# Minibinder design against bacterial inosine-5'-monophosphate dehydrogenase

Target sequence: MHVSEIMTRDVHLVTPNDSIRDVARQMAENDIGFLPVEDHDRLVGMVTDRDIVVRGVADGLDPQAKVRDVMTTDVKYCFEDEEVDDVARNMGDIQVRRLPVVNRDKRLVGIVSLADAAREQPAAAGTGLKGVTMPGGEHNQSERH

Starting binder, 64 residues: MYTEREREEIRRALRRVARRQGFSDEDIEEVLRAFEEHGESPLRGQILLFFFSAEEIMKILRRR

A model of the two together, with the target as the first chain:
Amino acid sequence: MHVSEIMTRDVHLVTPNDSIRDVARQMAENDIGFLPVEDHDRLVGMVTDRDIVVRGVADGLDPQAKVRDVMTTDVKYCFEDEEVDDVARNMGDIQVRRLPVVNRDKRLVGIVSLADAAREQPAAAGTGLKGVTMPGGEHNQSERH
Amino acid sequence: MYTEREREEIRRALRRVARRQGFSDEDIEEVLRAFEEHGESPLRGQILLFFFSAEEIMKILRRR
């Protein structure tokens, strides 16, 4: 079973220039705790409700602060054609609950949750075995290579 | 799931945040009740109190 068979395809996206206030509204209205950050059709980051609290609210964030001020740029992702059980193990190993899904051109095509992956493969969650399912992430500061 | 003790601790913490943001006591109780009714996490509750008025929070939660 491939990730593409269980992933959420209707992905809410933000850009580095979006305000954190608008992101907070979007998270609350859609009941989501994270959003991929895309810039010129490339996945350049992730922003989570935890990022906003830890990097924004706790530090007295400027009300006009932008997504780029709080986002995580070391982006973890998986490919849409990976096996669900391999991805579920990897998510458990790296302790993430949600993962952006890209195609082989590195374009965002969905989001997979550990809850969705665990429903398909209950035994795979929480294994100590580390799978190599994610290449080293490309940061927005990296050259295209 | 939070225990009842943990829920009380969360409510107390969120009240402190709301008072710091200038919410009236009446608005605080209305918003905290709405957070519990909608299953809003403590992290998102804190974010909402930081950025929005009580009226805005109620509208946001109703749209869900």

The site on the target, bacterial inosine-5'-monophosphate dehydrogenase, is mostly helical. Its Ile20, Ala24, Met27, Ala28, Ile52, Val53 and Val57 offer a nonpolar surface, bordered by charged residues including Arg21, Arg25, Glu29 and Asp31. The binder meets it mainly through helices 3 and 4.

All structures and outcomes here are computed, and none is measured. Each step mutates the baseline, meaning the best design so far.

## 1. Arg44 to Trp, Phe52 to Ile

In the Trp44/Ile52 variant, predicted recognition of the target is far poorer than in the baseline. Binder Arg44 forms a salt bridge with target Asp31 and hydrogen bonds to the backbone of Met27 and Ile32, while binder Phe52 lies against target Arg21, Ala24 and Arg25. The variant has no reliable pose, and either loss could be responsible.

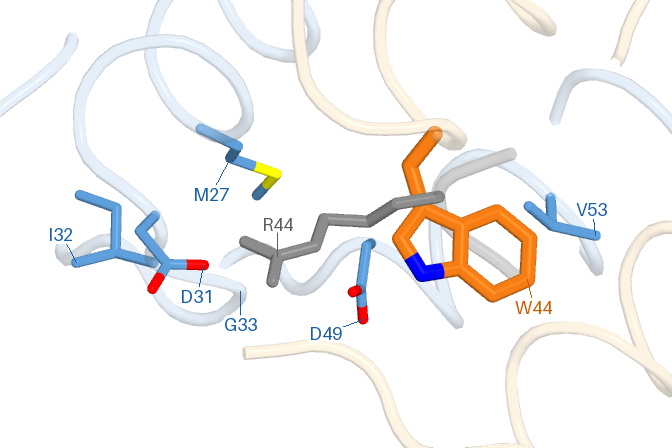
Arg44 to Trp near target Met27, Asp31, Ile32 and Asp49, with the old side chain gray, the new one orange and target residues blue. Here and below, any dashes link polar atoms that lie close in one sampled model; a bond that most other predictions lack is treated as absent in the text.

## 2. Gln46 to Ile, Leu48 to Ala

With Ile46 and Ala48, predicted binding weakens sharply. Binder Gln46 only grazes target Val53 and Val57, and binder Leu48 covers target Ala28. Alanine may be too short to reach that patch, but the variant cannot be placed well enough to tell.

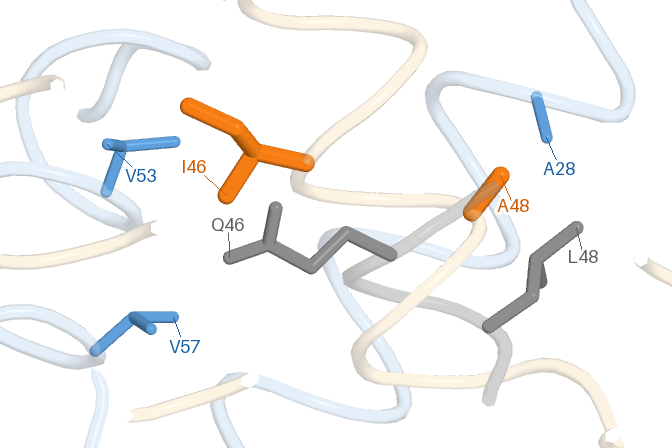
Gln46 to Ile and Leu48 to Ala, with target Ala28, Val53 and Val57.

## 3. Phe52 to Glu, Arg64 to Lys

What Glu52 and Lys64 produce is much weaker modelled binding, with no dependable pose. Glutamate puts a charge where the binder's ring covers target Ala24. Lysine keeps the charge of binder Arg64, but may be unable both to pair with target Asp31 and to hydrogen bond to the Ala28 backbone, as arginine does.

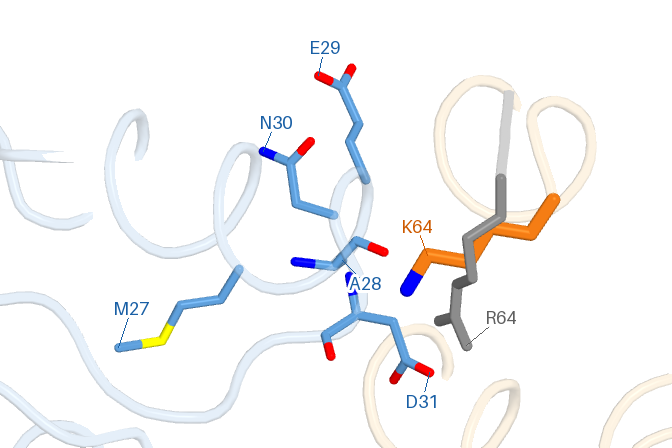
Arg64 to Lys, overlaid on the baseline pose, with target Ala28, Glu29 and Asp31.

## 4. Ile60 to Glu, Arg64 to Tyr

Glu60 with Tyr64 is a heavy loser for predicted binding. Binder Ile60 rests on target Arg25, Ala28 and Glu29. The new contacts are uncertain, but adding an acid beside target Glu29 while removing the binder's salt bridge to Asp31 plausibly mismatches this acidic edge.

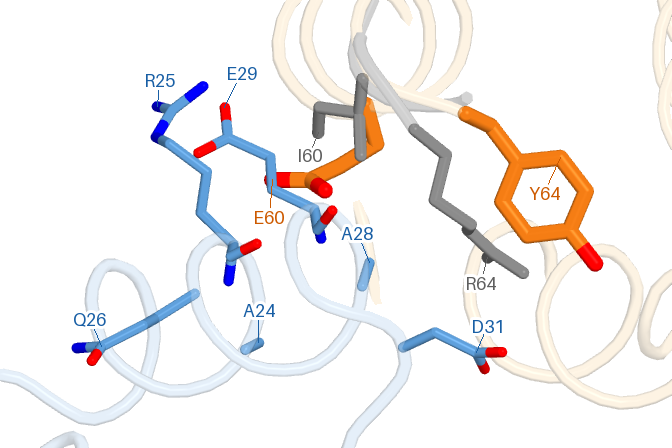
Ile60 to Glu and Arg64 to Tyr, overlaid on the baseline pose, with target Arg25, Ala28, Glu29 and Asp31.

## 5. Phe50 to Ile, Arg64 to Tyr

The binder bearing Ile50 and Tyr64 is predicted to underperform the baseline badly. Binder Phe50 touches target Val57, and without a trustworthy pose it is unclear whether isoleucine does too. Tyrosine again removes the charge that pairs with target Asp31, a possible cause shared with step 4.

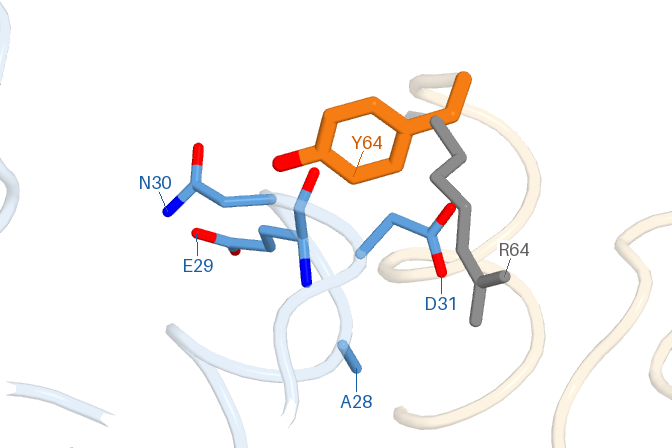
Arg64 to Tyr, with target Ala28, Glu29 and Asp31.

## 6. Ile47 to Trp, Arg64 to His

If the binder takes on Trp47 and His64, its engagement is expected to be severely impaired. Binder Ile47 sits centrally, among target Ala24, Asp49, Ile52 and Val53. No credible pose emerges. Tryptophan may overfill that space, and the mostly neutral histidine is probably a poor partner for target Asp31.

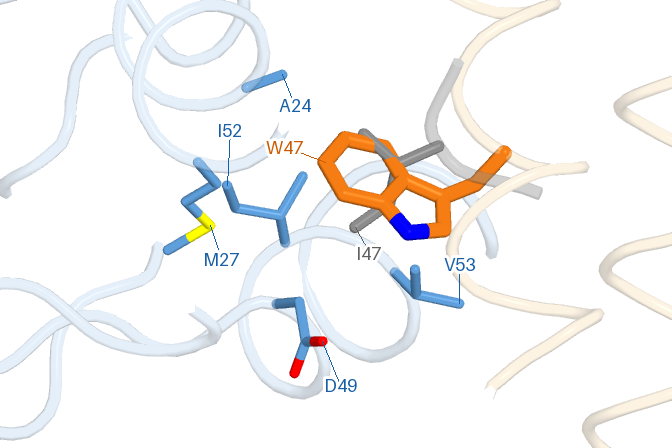
Ile47 to Trp, with target Ala24, Asp49, Ile52 and Val53.

## 7. Arg44 to Met, Phe51 to Tyr

In the Met44/Tyr51 variant, predicted recognition improves over the baseline, until now the starting design. Binder Met44 trades arginine's polar bonds for packing against target Ala24, Met27 and Ala28. Like phenylalanine, binder Tyr51 touches target Ile20 and hydrogen bonds through its backbone to Arg21. It also reaches target Val57 and Pro63 and hydrogen bonds to the Leu61 backbone.

Binder Gln46 now settles against target Val57, and binder Phe50 against target Gly60. Both the added hydroxyl and the nonpolar packing could help, and both mutations are carried forward.

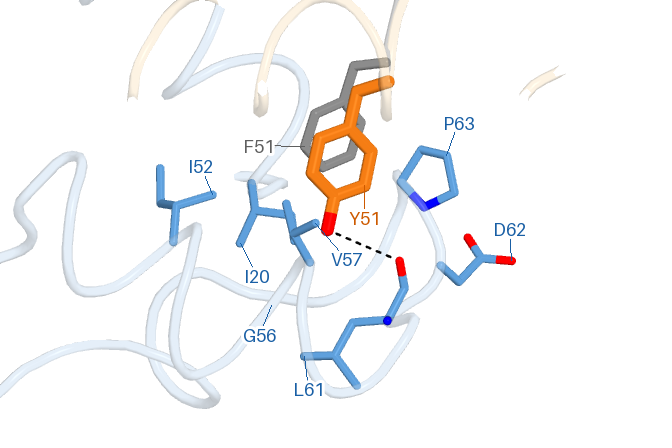
Phe51 to Tyr, with target Ile20, Val57, Leu61 and Pro63.

## 8. Phe52 to Leu, Glu56 to Val

With Leu52 and Val56, computed binding weakens greatly, and the binder's placement becomes uncertain. In the baseline, binder Phe52 lies against target Arg21 and Arg25, and binder Glu56 forms a salt bridge with Arg21. That arginine loses an aromatic neighbor and a countercharge together, which may explain the drop.

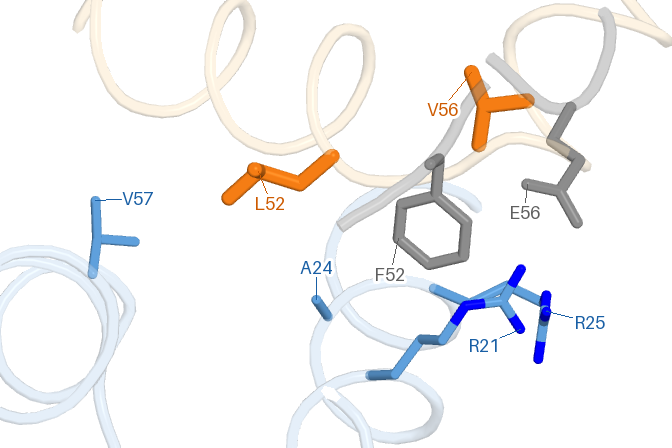
Phe52 to Leu and Glu56 to Val, overlaid on the baseline pose, with target Arg21, Ala24 and Arg25.

## 9. Leu43 to Phe, Phe52 to Glu

What Phe43 and Glu52 produce is far weaker predicted binding, without a reliable pose. Binder Leu43 fits against target Asp49, Arg50 and Val53, where a ring may be too bulky. Glu52 also appears in step 3, hinting that an opposite charge cannot replace packing on target Arg21 and Arg25.

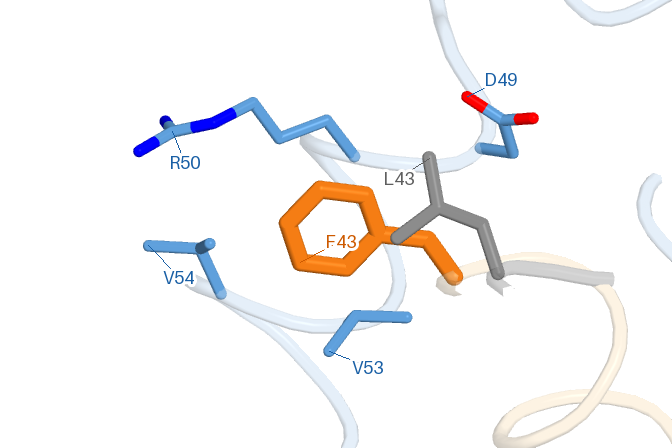
Leu43 to Phe, with target Asp49, Arg50 and Val53.

## 10. Met44 to Leu, Tyr51 to Phe

Leu44 with Phe51 loses by a wide margin in predicted binding. Binder Leu44 keeps target Met27 and Ala28 but misses Ala24. Binder Phe51 gives up target Val57, Pro63 and the Leu61 hydrogen bond, and the contacts gained at binder positions 46 and 50 vanish too. This fits a useful role for the hydroxyl without isolating it.

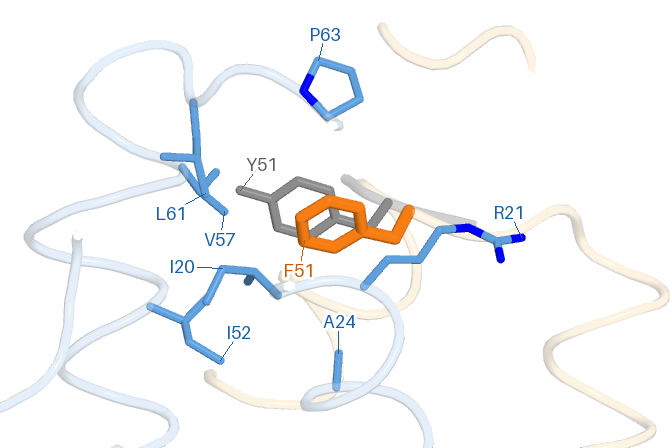
Tyr51 to Phe, with target Ile20, Arg21, Val57, Leu61 and Pro63.

## 11. Leu43 to Trp, Phe52 to Trp

The binder bearing Trp43 and Trp52 falls far below the baseline in the predictions. Both rings keep the old contacts, with Trp43 adding target Val54 and Trp52 adding target Ala24. Binder Ser41 gains a hydrogen bond to target Asp49.

However, binder Gln46 shifts from target Val57 to Val53, and binder Leu48 and Phe50 lose target Ala28 and Gly60, respectively. The extra bulk may nudge helix 3 out of position.

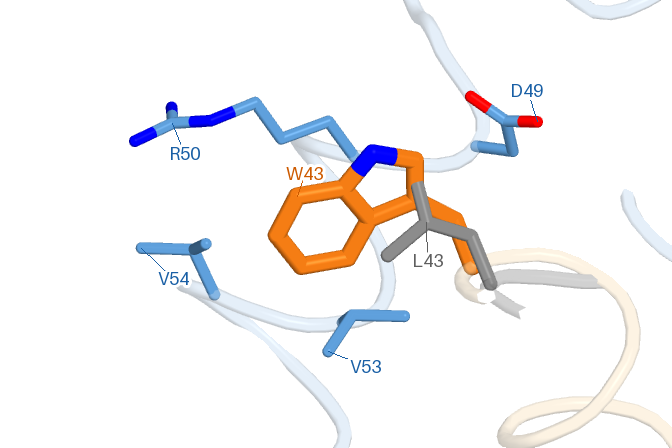
Leu43 to Trp, with target Asp49, Arg50, Val53 and Val54.

## 12. Gln46 to Leu, Tyr51 to Asn

If the binder takes on Leu46 and Asn51, its engagement is predicted to suffer greatly. Both original residues touch target Val57, and the variant cannot be placed with confidence. Asparagine is probably too short to reproduce tyrosine's packing or reach the backbone of target Leu61.

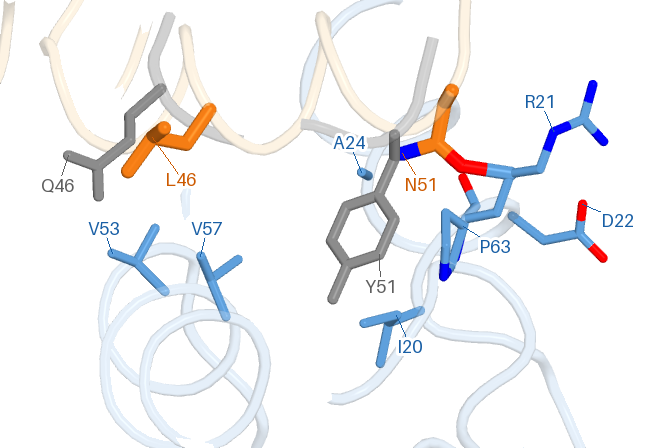
Gln46 to Leu and Tyr51 to Asn, with target Ile20, Val53, Val57 and Pro63.

## 13. Phe50 to Val, Phe52 to Leu

In the Val50/Leu52 variant, modelled recognition is much poorer than in the baseline. Binder Val50 keeps target Val57 but loses Gly60, while binder Leu52 keeps target Arg25 but loses Arg21.

Binder Ile47 and Tyr51 gain some packing, Met44 and Ile60 lose some, and Arg63 loses its salt bridge to target Glu29. Such scattered changes suggest that the whole interface shifts.

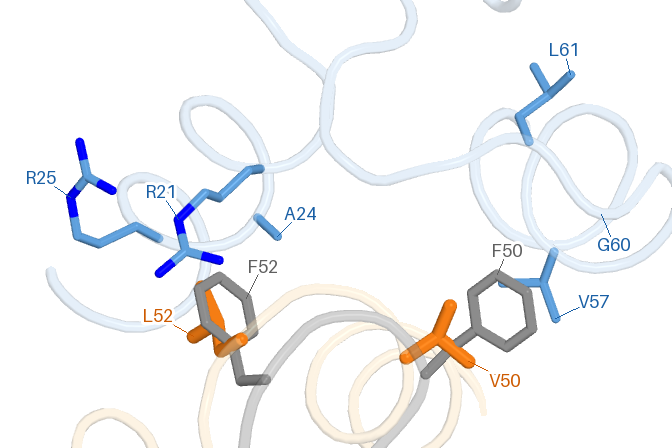
Phe50 to Val and Phe52 to Leu, with target Arg21, Arg25, Val57 and Gly60.

## 14. Phe50 to Val, Arg63 to Lys

With Val50 and Lys63, predicted binding improves, and both join the baseline. Binder Val50 again touches target Val57 without Gly60. Binder Lys63 preserves the salt bridge to target Glu29 and also packs against it. Since Val50 is accommodated here, Leu52 is the likelier culprit in step 13.

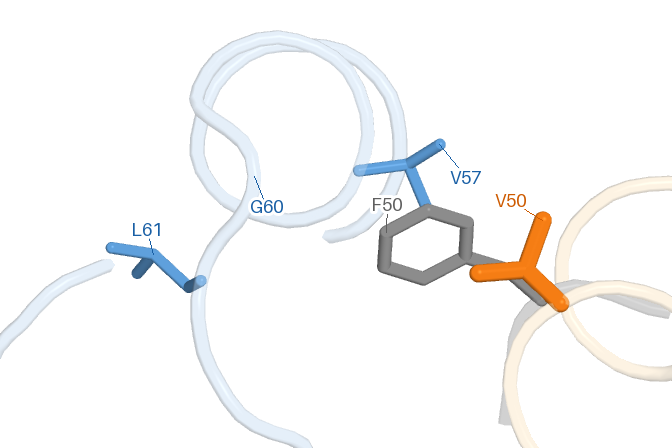
Phe50 to Val, with target Val57, Gly60 and Leu61.

## 15. Glu37 to Lys, His38 to Leu

What Lys37 and Leu38 produce is tighter predicted binding, and both are kept. These positions in binder helix 2 make no lasting contact with the target before or after, so contacts do not explain the gain. An effect on the binder's fold or overall charge is possible.

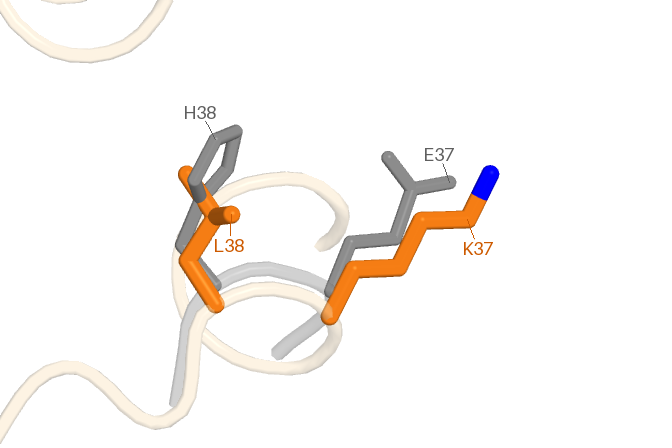
Glu37 to Lys and His38 to Leu, with no target residue near enough to draw.

## 16. Tyr51 to Ile, Arg64 to Leu

Ile51 with Leu64 is a big loser for predicted binding and yields no dependable pose. Isoleucine lacks the hydroxyl that reaches target Leu61, and leucine cannot form arginine's salt bridge with target Asp31. Losing either polar anchor could account for the result.

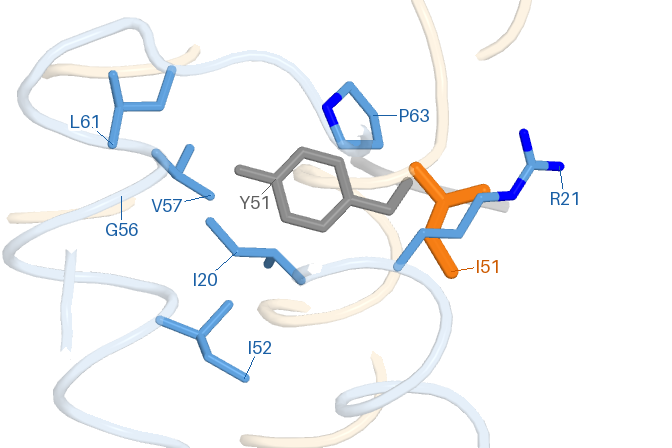
Tyr51 to Ile, with target Ile20, Val57, Leu61 and Pro63.

## The resulting design

The best design comes from step 15 and carries Glu37 to Lys, His38 to Leu, Arg44 to Met, Phe50 to Val, Phe51 to Tyr and Arg63 to Lys. It is predicted to bind far better than the start, with a confidently modelled interface.

Final sequence: MYTEREREEIRRALRRVARRQGFSDEDIEEVLRAFEKLGESPLMGQILLVYFSAEEIMKILRKR

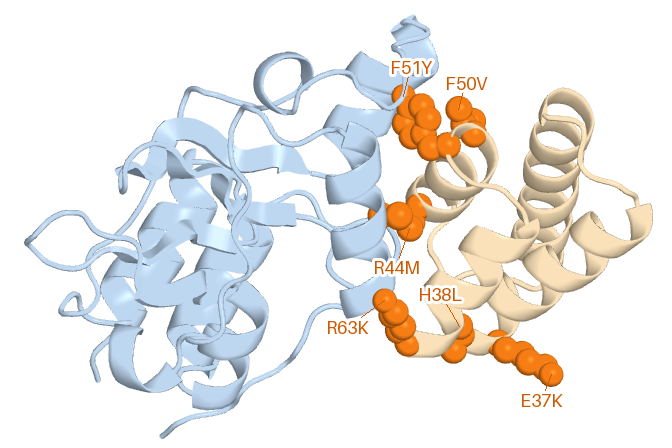
The final complex, with the target pale blue, the binder pale orange and side chains that differ from the start as orange spheres.

## What this target wants from a binder

Mutations come in pairs throughout, so preferences at single positions are inferences. The predictions favor a nonpolar face of moderate bulk on binder helix 3: Leu43 and Ile47 around target Val53, Met44 and Leu48 around target Ala28, and Val50 on target Val57. They also favor two aromatic binder residues, Tyr51 reaching the backbone of target Leu61 and Phe52 lying against target Arg21 and Arg25.

At the rim, the favored designs pair binder Glu56 with target Arg21, Lys63 with target Glu29, and Arg64 with target Asp31, and keep binder Ile60 nonpolar. The predictions argue against large rings at binder positions 43 and 47, trimming Leu48 to alanine, an acid at position 60, and replacing Tyr51, Phe52 or Arg64.